The target was a DUF3558 domain-containing protein from Thiothrix.

Target sequence: MKKYNKIFATVFFLTLLPLSACGKGATEPQAEKASEIKPVDVCNLLTQVEVDSLFGKSVGAGKPDSAVPHVQGCIWPATGIPSFILQVLPAPASVHSSIDPGESYQVIDLEGLGDQAAVAIQQANPQYGTATGVAILGLAKGDYMVTLSPVRLDIQESSPQFELLKKLANNAVQKL

Starting minibinder sequence: MSELERALEEAKRLLEELEELVDAGEDSEAARRRIERLLEEIIYYLNPYKHVPDEELDEIFERAQTAKFKYLYGRRR

Folding the sequences together gives this model.
């Protein structure tokens, strides 16, 4: 029987040239452009009335939130739970995959909102005491995506509050 | 030590592990599942106290949300 060990190693070395050049010379332009997005006053993308309507009561002014690199945000109320977080990011290739936290969520594409839109819905899990509810709504239009994240603010996909959330997403992204 | 204080200690321990995993940046299915479980376990310990006004409780929720967003939005497209 022939021995192929030396031939296999030689072929492997011949394939190094294109990979090395491609890997070092192919700088992704997306990474540089993503870090250069113009500052946005995210707390001004929605009115206090709009945010208060989501809570069904007055919750006071929001606080800018820049804790996540390359993400500009606002949280209402400034402190406490339940809360609502609005964030602005560069538009991703896929809104659906960008907001998918894992297998405990169902991500559903939304028709007729921006260029792409999706909602991540947390599934109930009795082991952890979690309930079904909207976790993240994402809406991309042009160069931007907005995400709207209720935190311990019970919003069901079938509720009027979810229709309001979609309206707020559209209102926010229109101002970018 | 009160029940709330025990829950906060357990949730903080889980949060530190979560933050370490997210900051490590591992993009594997095993890491993704572990991050998801840590987020659910933190909720498990804190859910009985979801309406209690407490600064440490709010801090743990805020840090967990930040870690989740770093995981989601720090991944390559």
């Amino acid at each position: 029987m022939k021995k192929y060990n030396k031939i296999f190693a030689t072929v492997f070395f011949l394939t190094l040239l294109p990979l090395s050049a491609c890997g070092k010379g192919a700088t992704e332009p997306q990474a540089e452009k993503a870090s250069e997005i113009k500052p946005v006053d995210v707390c001004n993308l929605l009115t206090q009335v709009e945010v208060d309507s989501l809570f069904g009561k007055s919750v006071g002014a929001g606080k800018p939130d820049s804790a996540v690199p390359h993400v500009q945000g606002c949280i209402w109320p400034a402190t406490g739970i339940p809360s609502f977080i609005l964030q602005v990011l560069p538009a991703p290739a896929s809104v659906h995959s960008s907001i998918d936290p894992g297998e405990s969520y169902q991500v559903i594409d939304l028709e007729g909102l921006g260029d792409q839109a999706a909602v991540a819905i947390q599934q109930a899990n009795p082991q952890y005491g979690t309930a079904t509810g909207v976790a993240i709504l994402g809406l991309a239009k042009g160069d931007y995506m907005v995400t709207l994240s209720p935190v311990r603010l019970d919003i069901q996909e079938s509720s009027p509050q979810f229709e309001l959330l979609k309206k707020l997403a559209n209102n926010a992204v229109q101002k970018l | 030590m009160s029940e709330l204080e025990r829950a906060l200690e357990e949730a903080k321990r889980l949060l530190e592990e979560l933050e370490e995993l997210v900051d490590a940046g591992e993009d594997s299915e095993a890491a993704r599942r572990r991050i998801e479980r840590l987020l659910e376990e933190i909720i498990y310990y804190l859910n009985p106290y979801k309406h209690v006004p407490d600064e440490e409780l709010d801090e743990i929720f805020e840090r967990a949300q930040t870690a989740k967003f770093k995981y989601l939005y720090g991944r390559r497209r």

All structures and outcomes here were computed from predicted models of the interface, not measured.

The binder mutant I43V/N47R/L72F had far lower predicted affinity than the starting design and could not be placed reliably. In binder helix 2, I43 had touched target T130, and N47 had hydrogen-bonded to target G129 and R152; in helix 3, L72 had rested against target I99, D100 and P101. Arginine near R152 may have been repelled, though no mutation was tested alone.

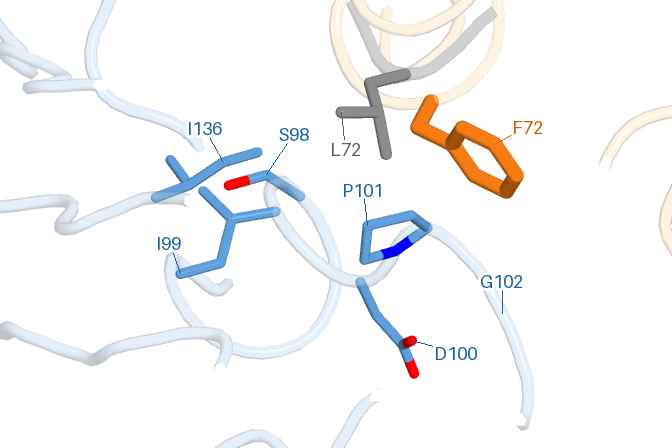
L72F overlaid on the earlier pose near target I99, D100 and P101, with the old side chain gray, the new one orange and target residues blue. Each close-up shows one of several predicted models, with close polar atoms joined by dashes; the text counts only contacts that most of the models share.

E40V/K70F was far inferior by the score, with no dependable binding mode. Valine could not keep binder E40's hydrogen bond to target S104, and phenylalanine replaced the flexible K70 beside target V68 and P69. Either change could have been responsible.

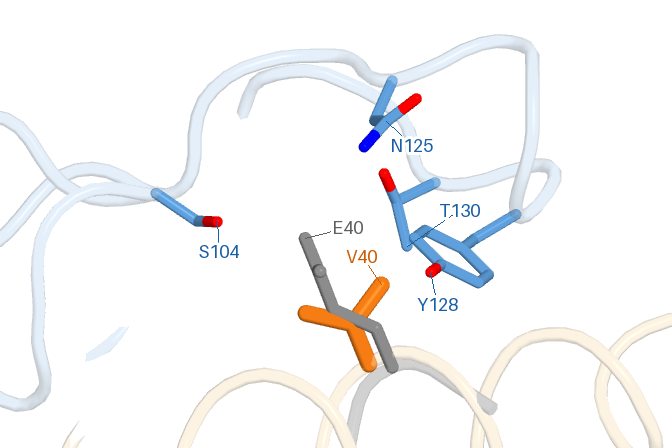
E40V overlaid on the earlier pose near target S104 and Y128.

F61Q, in helix 3, raised predicted affinity and became the working design. The phenylalanine had leaned on target I81, whereas glutamine only grazed target R152. The binder shifted: I43 left target T130, E36 reached target P101, and N47 gained a hydrogen bond to the target's Y128 backbone. The benefit probably came from this repositioning.

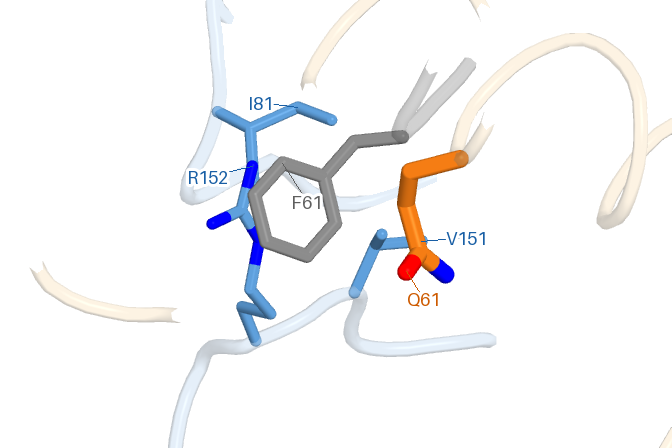
F61Q with target I81, V151 and R152.

With E40D/K68S, predicted affinity fell steeply and the binder's placement became uncertain. Both side chains were shortened, perhaps too much for binder position 40 to hydrogen-bond to target S104 or position 68 to cover target P101.

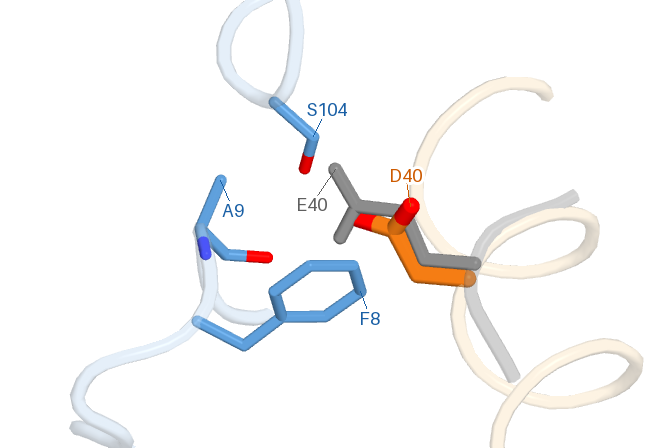
E40D overlaid on the earlier pose with target F8, A9 and S104.

Y44N/N47D, in helix 2, was superior by the score and was carried forward. Binder N44 kept the tyrosine's contact with target Y128 and added a hydrogen bond to T130. Binder D47 traded hydrogen bonds to the target's Y128 and G129 backbone for bonds to Q122 and the A131 backbone, and also touched T130. The pose shifted, and binder E40 lost its bond to target S104. Short polar side chains seemed to suit this loop-rich patch, at least as a pair.

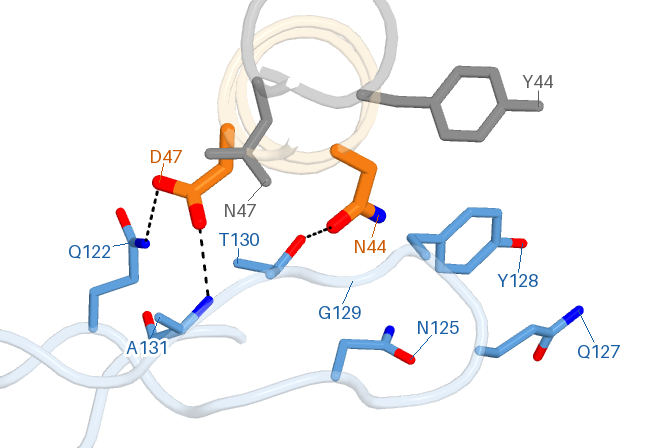
Y44N and N47D with target Q122, Y128, T130 and A131.

Predicted affinity was much lower for E36Y/D47L/R77H, which yielded no trustworthy complex. Binder E36 had lain against target P101 and G102, while terminal R77 made little contact. Leucine could not reproduce binder D47's hydrogen bonds, a plausible but unisolated cause.

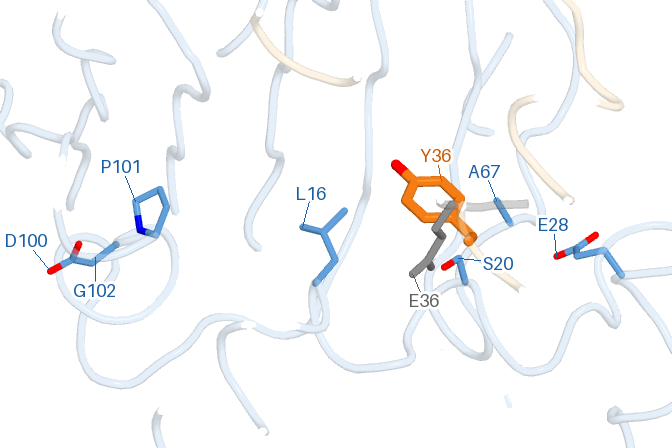
E36Y near target D100, P101 and G102.

Q61Y/T66Y/K68M, all in helix 3, gave higher predicted affinity and became the working design. Binder T66 had touched only target A67; Y66 spread across target D65, A67, V68 and I85 and hydrogen-bonded to D65. Binder position 61 exchanged target I81 and V151 for R152, and M68 kept the lysine's contact with target P101. In the binder's loop, K50 gained a salt bridge and H51 a hydrogen bond to target D154, while the V52 backbone bonded to target R152. The broader coverage and new polar network may both have helped.

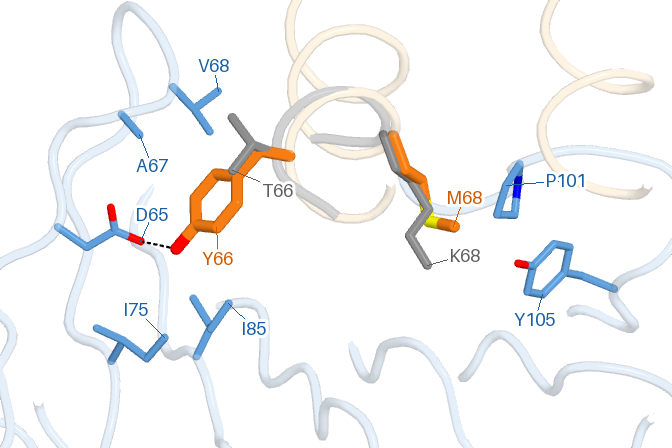
T66Y and K68M with target D65, A67, V68, I85 and P101.

K70E/R76N was inferior by the score. Binder position 70 still touched target P69 and added V68, and position 76 had no stable contact before or after. Although binder Y73 gained a hydrogen bond to target Q87, binder V52 and L57 lost target R152, and Y66 lost target I85. These indirect losses may have outweighed the gains.

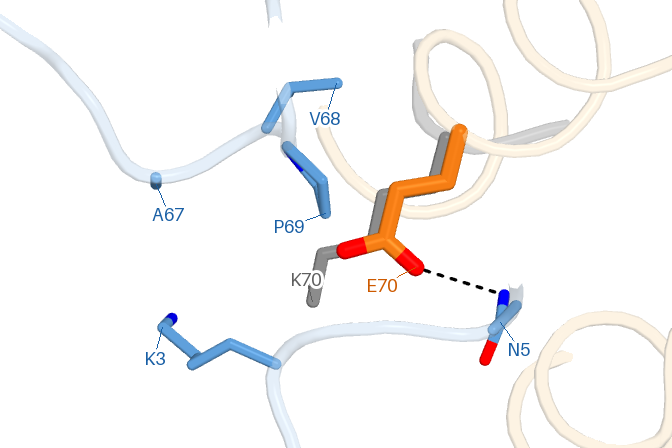
K70E with target A67, V68 and P69.

L39K/D47G/Y49Q sharply lowered predicted affinity and left the binding mode unresolved. Binder L39 and Y49 had only brushed target P101 and R152, respectively. Suspicion therefore fell on glycine, which removed D47's hydrogen-bonding side chain and tends to destabilize helices.

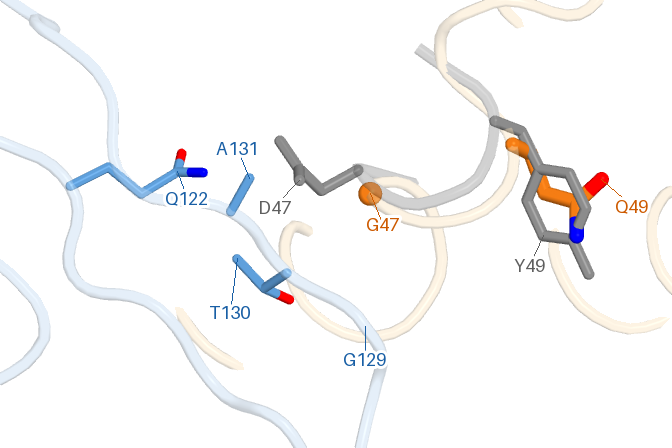
D47G and Y49Q overlaid on the earlier pose near target Q122, T130 and A131.

Y49H/K50R/L57E left predicted affinity about unchanged and was not kept. Binder H49 made no lasting contact, and R50 gave up the salt bridge to target D154 for a hydrogen bond to the target's G129 backbone. Binder E57 and D47 formed salt bridges with target R152, but D58 lost its own, and H51 and V52 lost their hydrogen bonds. One polar network apparently replaced another of similar worth.

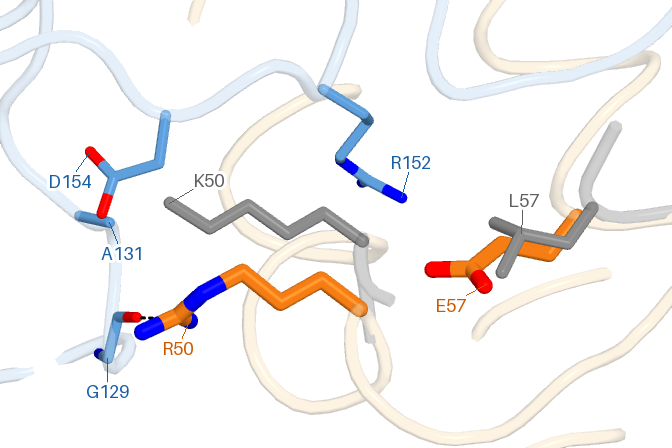
K50R and L57E with target G129, A131, R152 and D154.

The single mutation N44D was far inferior by the score, and no reliable pose emerged. Binder N44 had nestled against target N125 and Y128 and hydrogen-bonded to T130. Aspartate is nearly the same size, so its negative charge or its inability to donate a hydrogen bond was the likely problem.

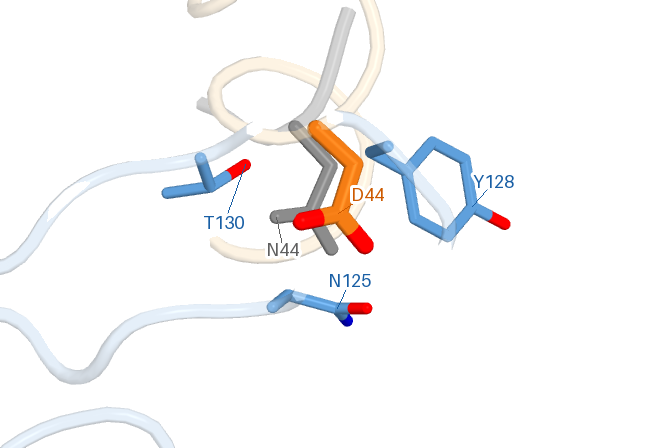
N44D overlaid on the earlier pose near target N125, Y128 and T130.

N44L also lowered predicted affinity, though less severely. Leucine retained the contacts with target N125 and Y128 but could not bond to T130. Binder D47 also lost its bond to target Q122, and K50 and H51 lost theirs to target D154. Together with the aspartate result, this suggested a preference for a neutral side chain able to hydrogen-bond.

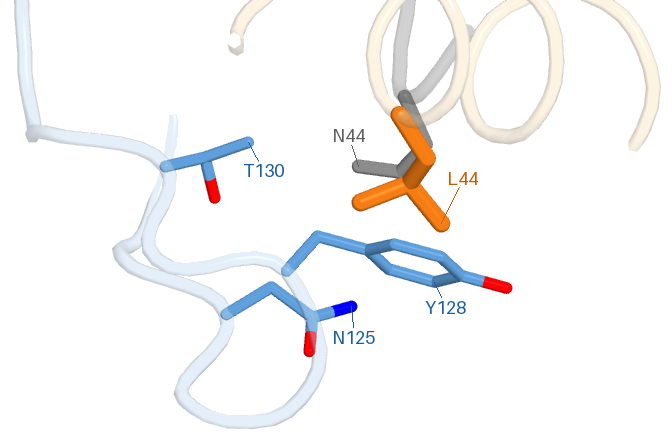
N44L with target N125, Y128 and T130.

R75K/R77Q, in the binder's tail, scored about level with the working design and was set aside. Binder R75 had hydrogen-bonded to the backbone of target S97 and D100, and R77 had skimmed S97. Neither replacement held a contact, so these interactions seemed dispensable.

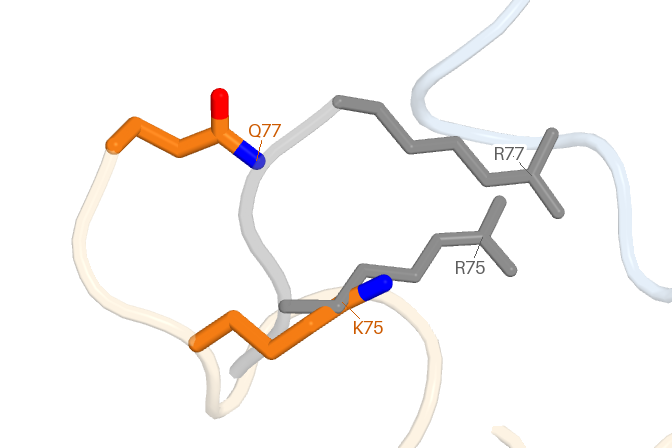
R75K and R77Q, with the old binder overlaid on the new pose and no target residue near enough to draw.

For I43A/Y61D/R75Y, predicted affinity was far lower. The binder adopted a different pose, with A43 and D61 against the target's N-terminal segment and Y75 without a steady partner. Losing binder I43's contact with target Q122 and Y61's with target R152 may have weakened the original site.

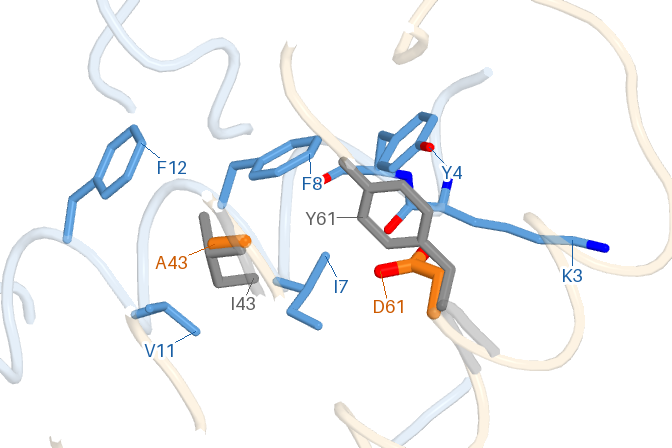
I43A and Y61D near target K3, I7, F8 and V11, with the old binder overlaid on the new pose.

I43M/L57F/D58E made little difference to the score and was not adopted. Binder M43 met target Q122 more lightly than isoleucine had, and F57 lost the leucine's contact with target R152. Binder E58 preserved the salt bridge to R152 and reached target I81, perhaps compensating.

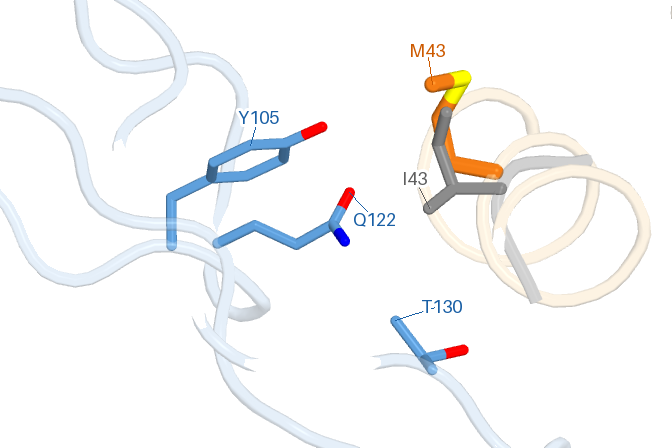
I43M with target Y105, Q122 and T130.

E36M/P48I was much inferior by the score, and the model could not settle on a binding mode. Binder E36 had contacted target P101 and G102, and P48 had sat against target G129. Removing proline may have altered the binder's loop, but the two mutations were not separated.

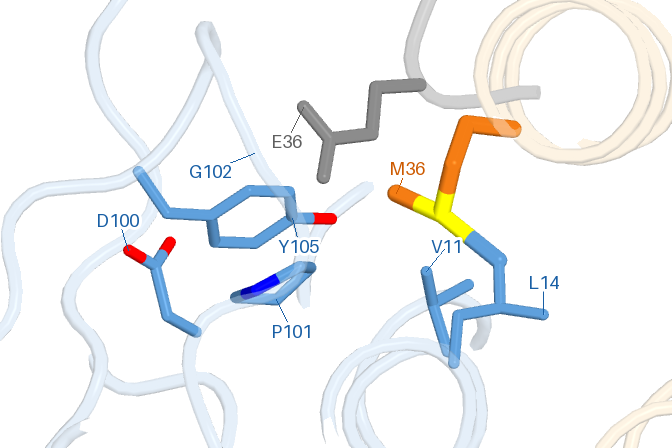
E36M near target D100, P101 and G102.

The best design overall differed from the start by Y44N/N47D/F61Y/T66Y/K68M. It was far superior by the score and had a confidently predicted interface.

Final sequence: MSELERALEEAKRLLEELEELVDAGEDSEAARRRIERLLEEIINYLDPYKHVPDEELDEIYERAQYAMFKYLYGRRR

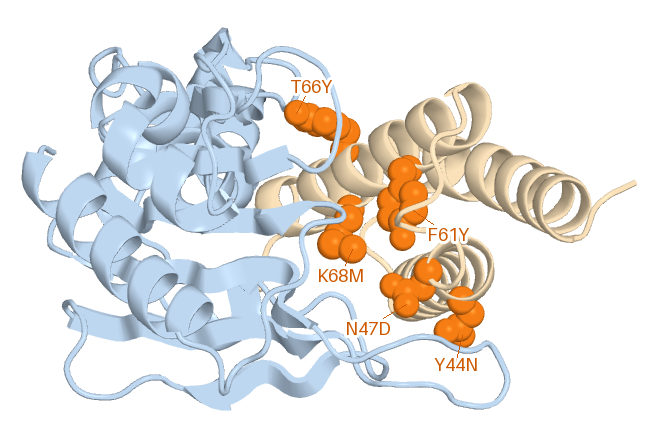
The final complex, with the target pale blue, the binder pale orange and side chains that differ from the start as orange spheres.

The predictions favored short polar side chains on binder helix 2: neutral asparagine at 44 for target T130, and aspartate at 47 for target Q122 and the A131 backbone. Around target R152 and D154, they favored a polar network, supplied by binder K50, H51, the V52 backbone and D58, with Y61 alongside, although another arrangement scored similarly. Helix 3 provided aromatic and hydrophobic coverage: binder Y66 and F69 over target V68 and I85, M68 and L72 at target P101, and Y73 against target V71, L89 and T147. Of these, F69 and Y73 were never varied.

The clearest substitutions to avoid were aspartate and leucine at binder position 44. Mutants that replaced D47 or changed E36, E40, P48 or K70 also fared poorly, but always carried other mutations, so the predictions support only caution at those positions. The binder's tail appeared to contribute little.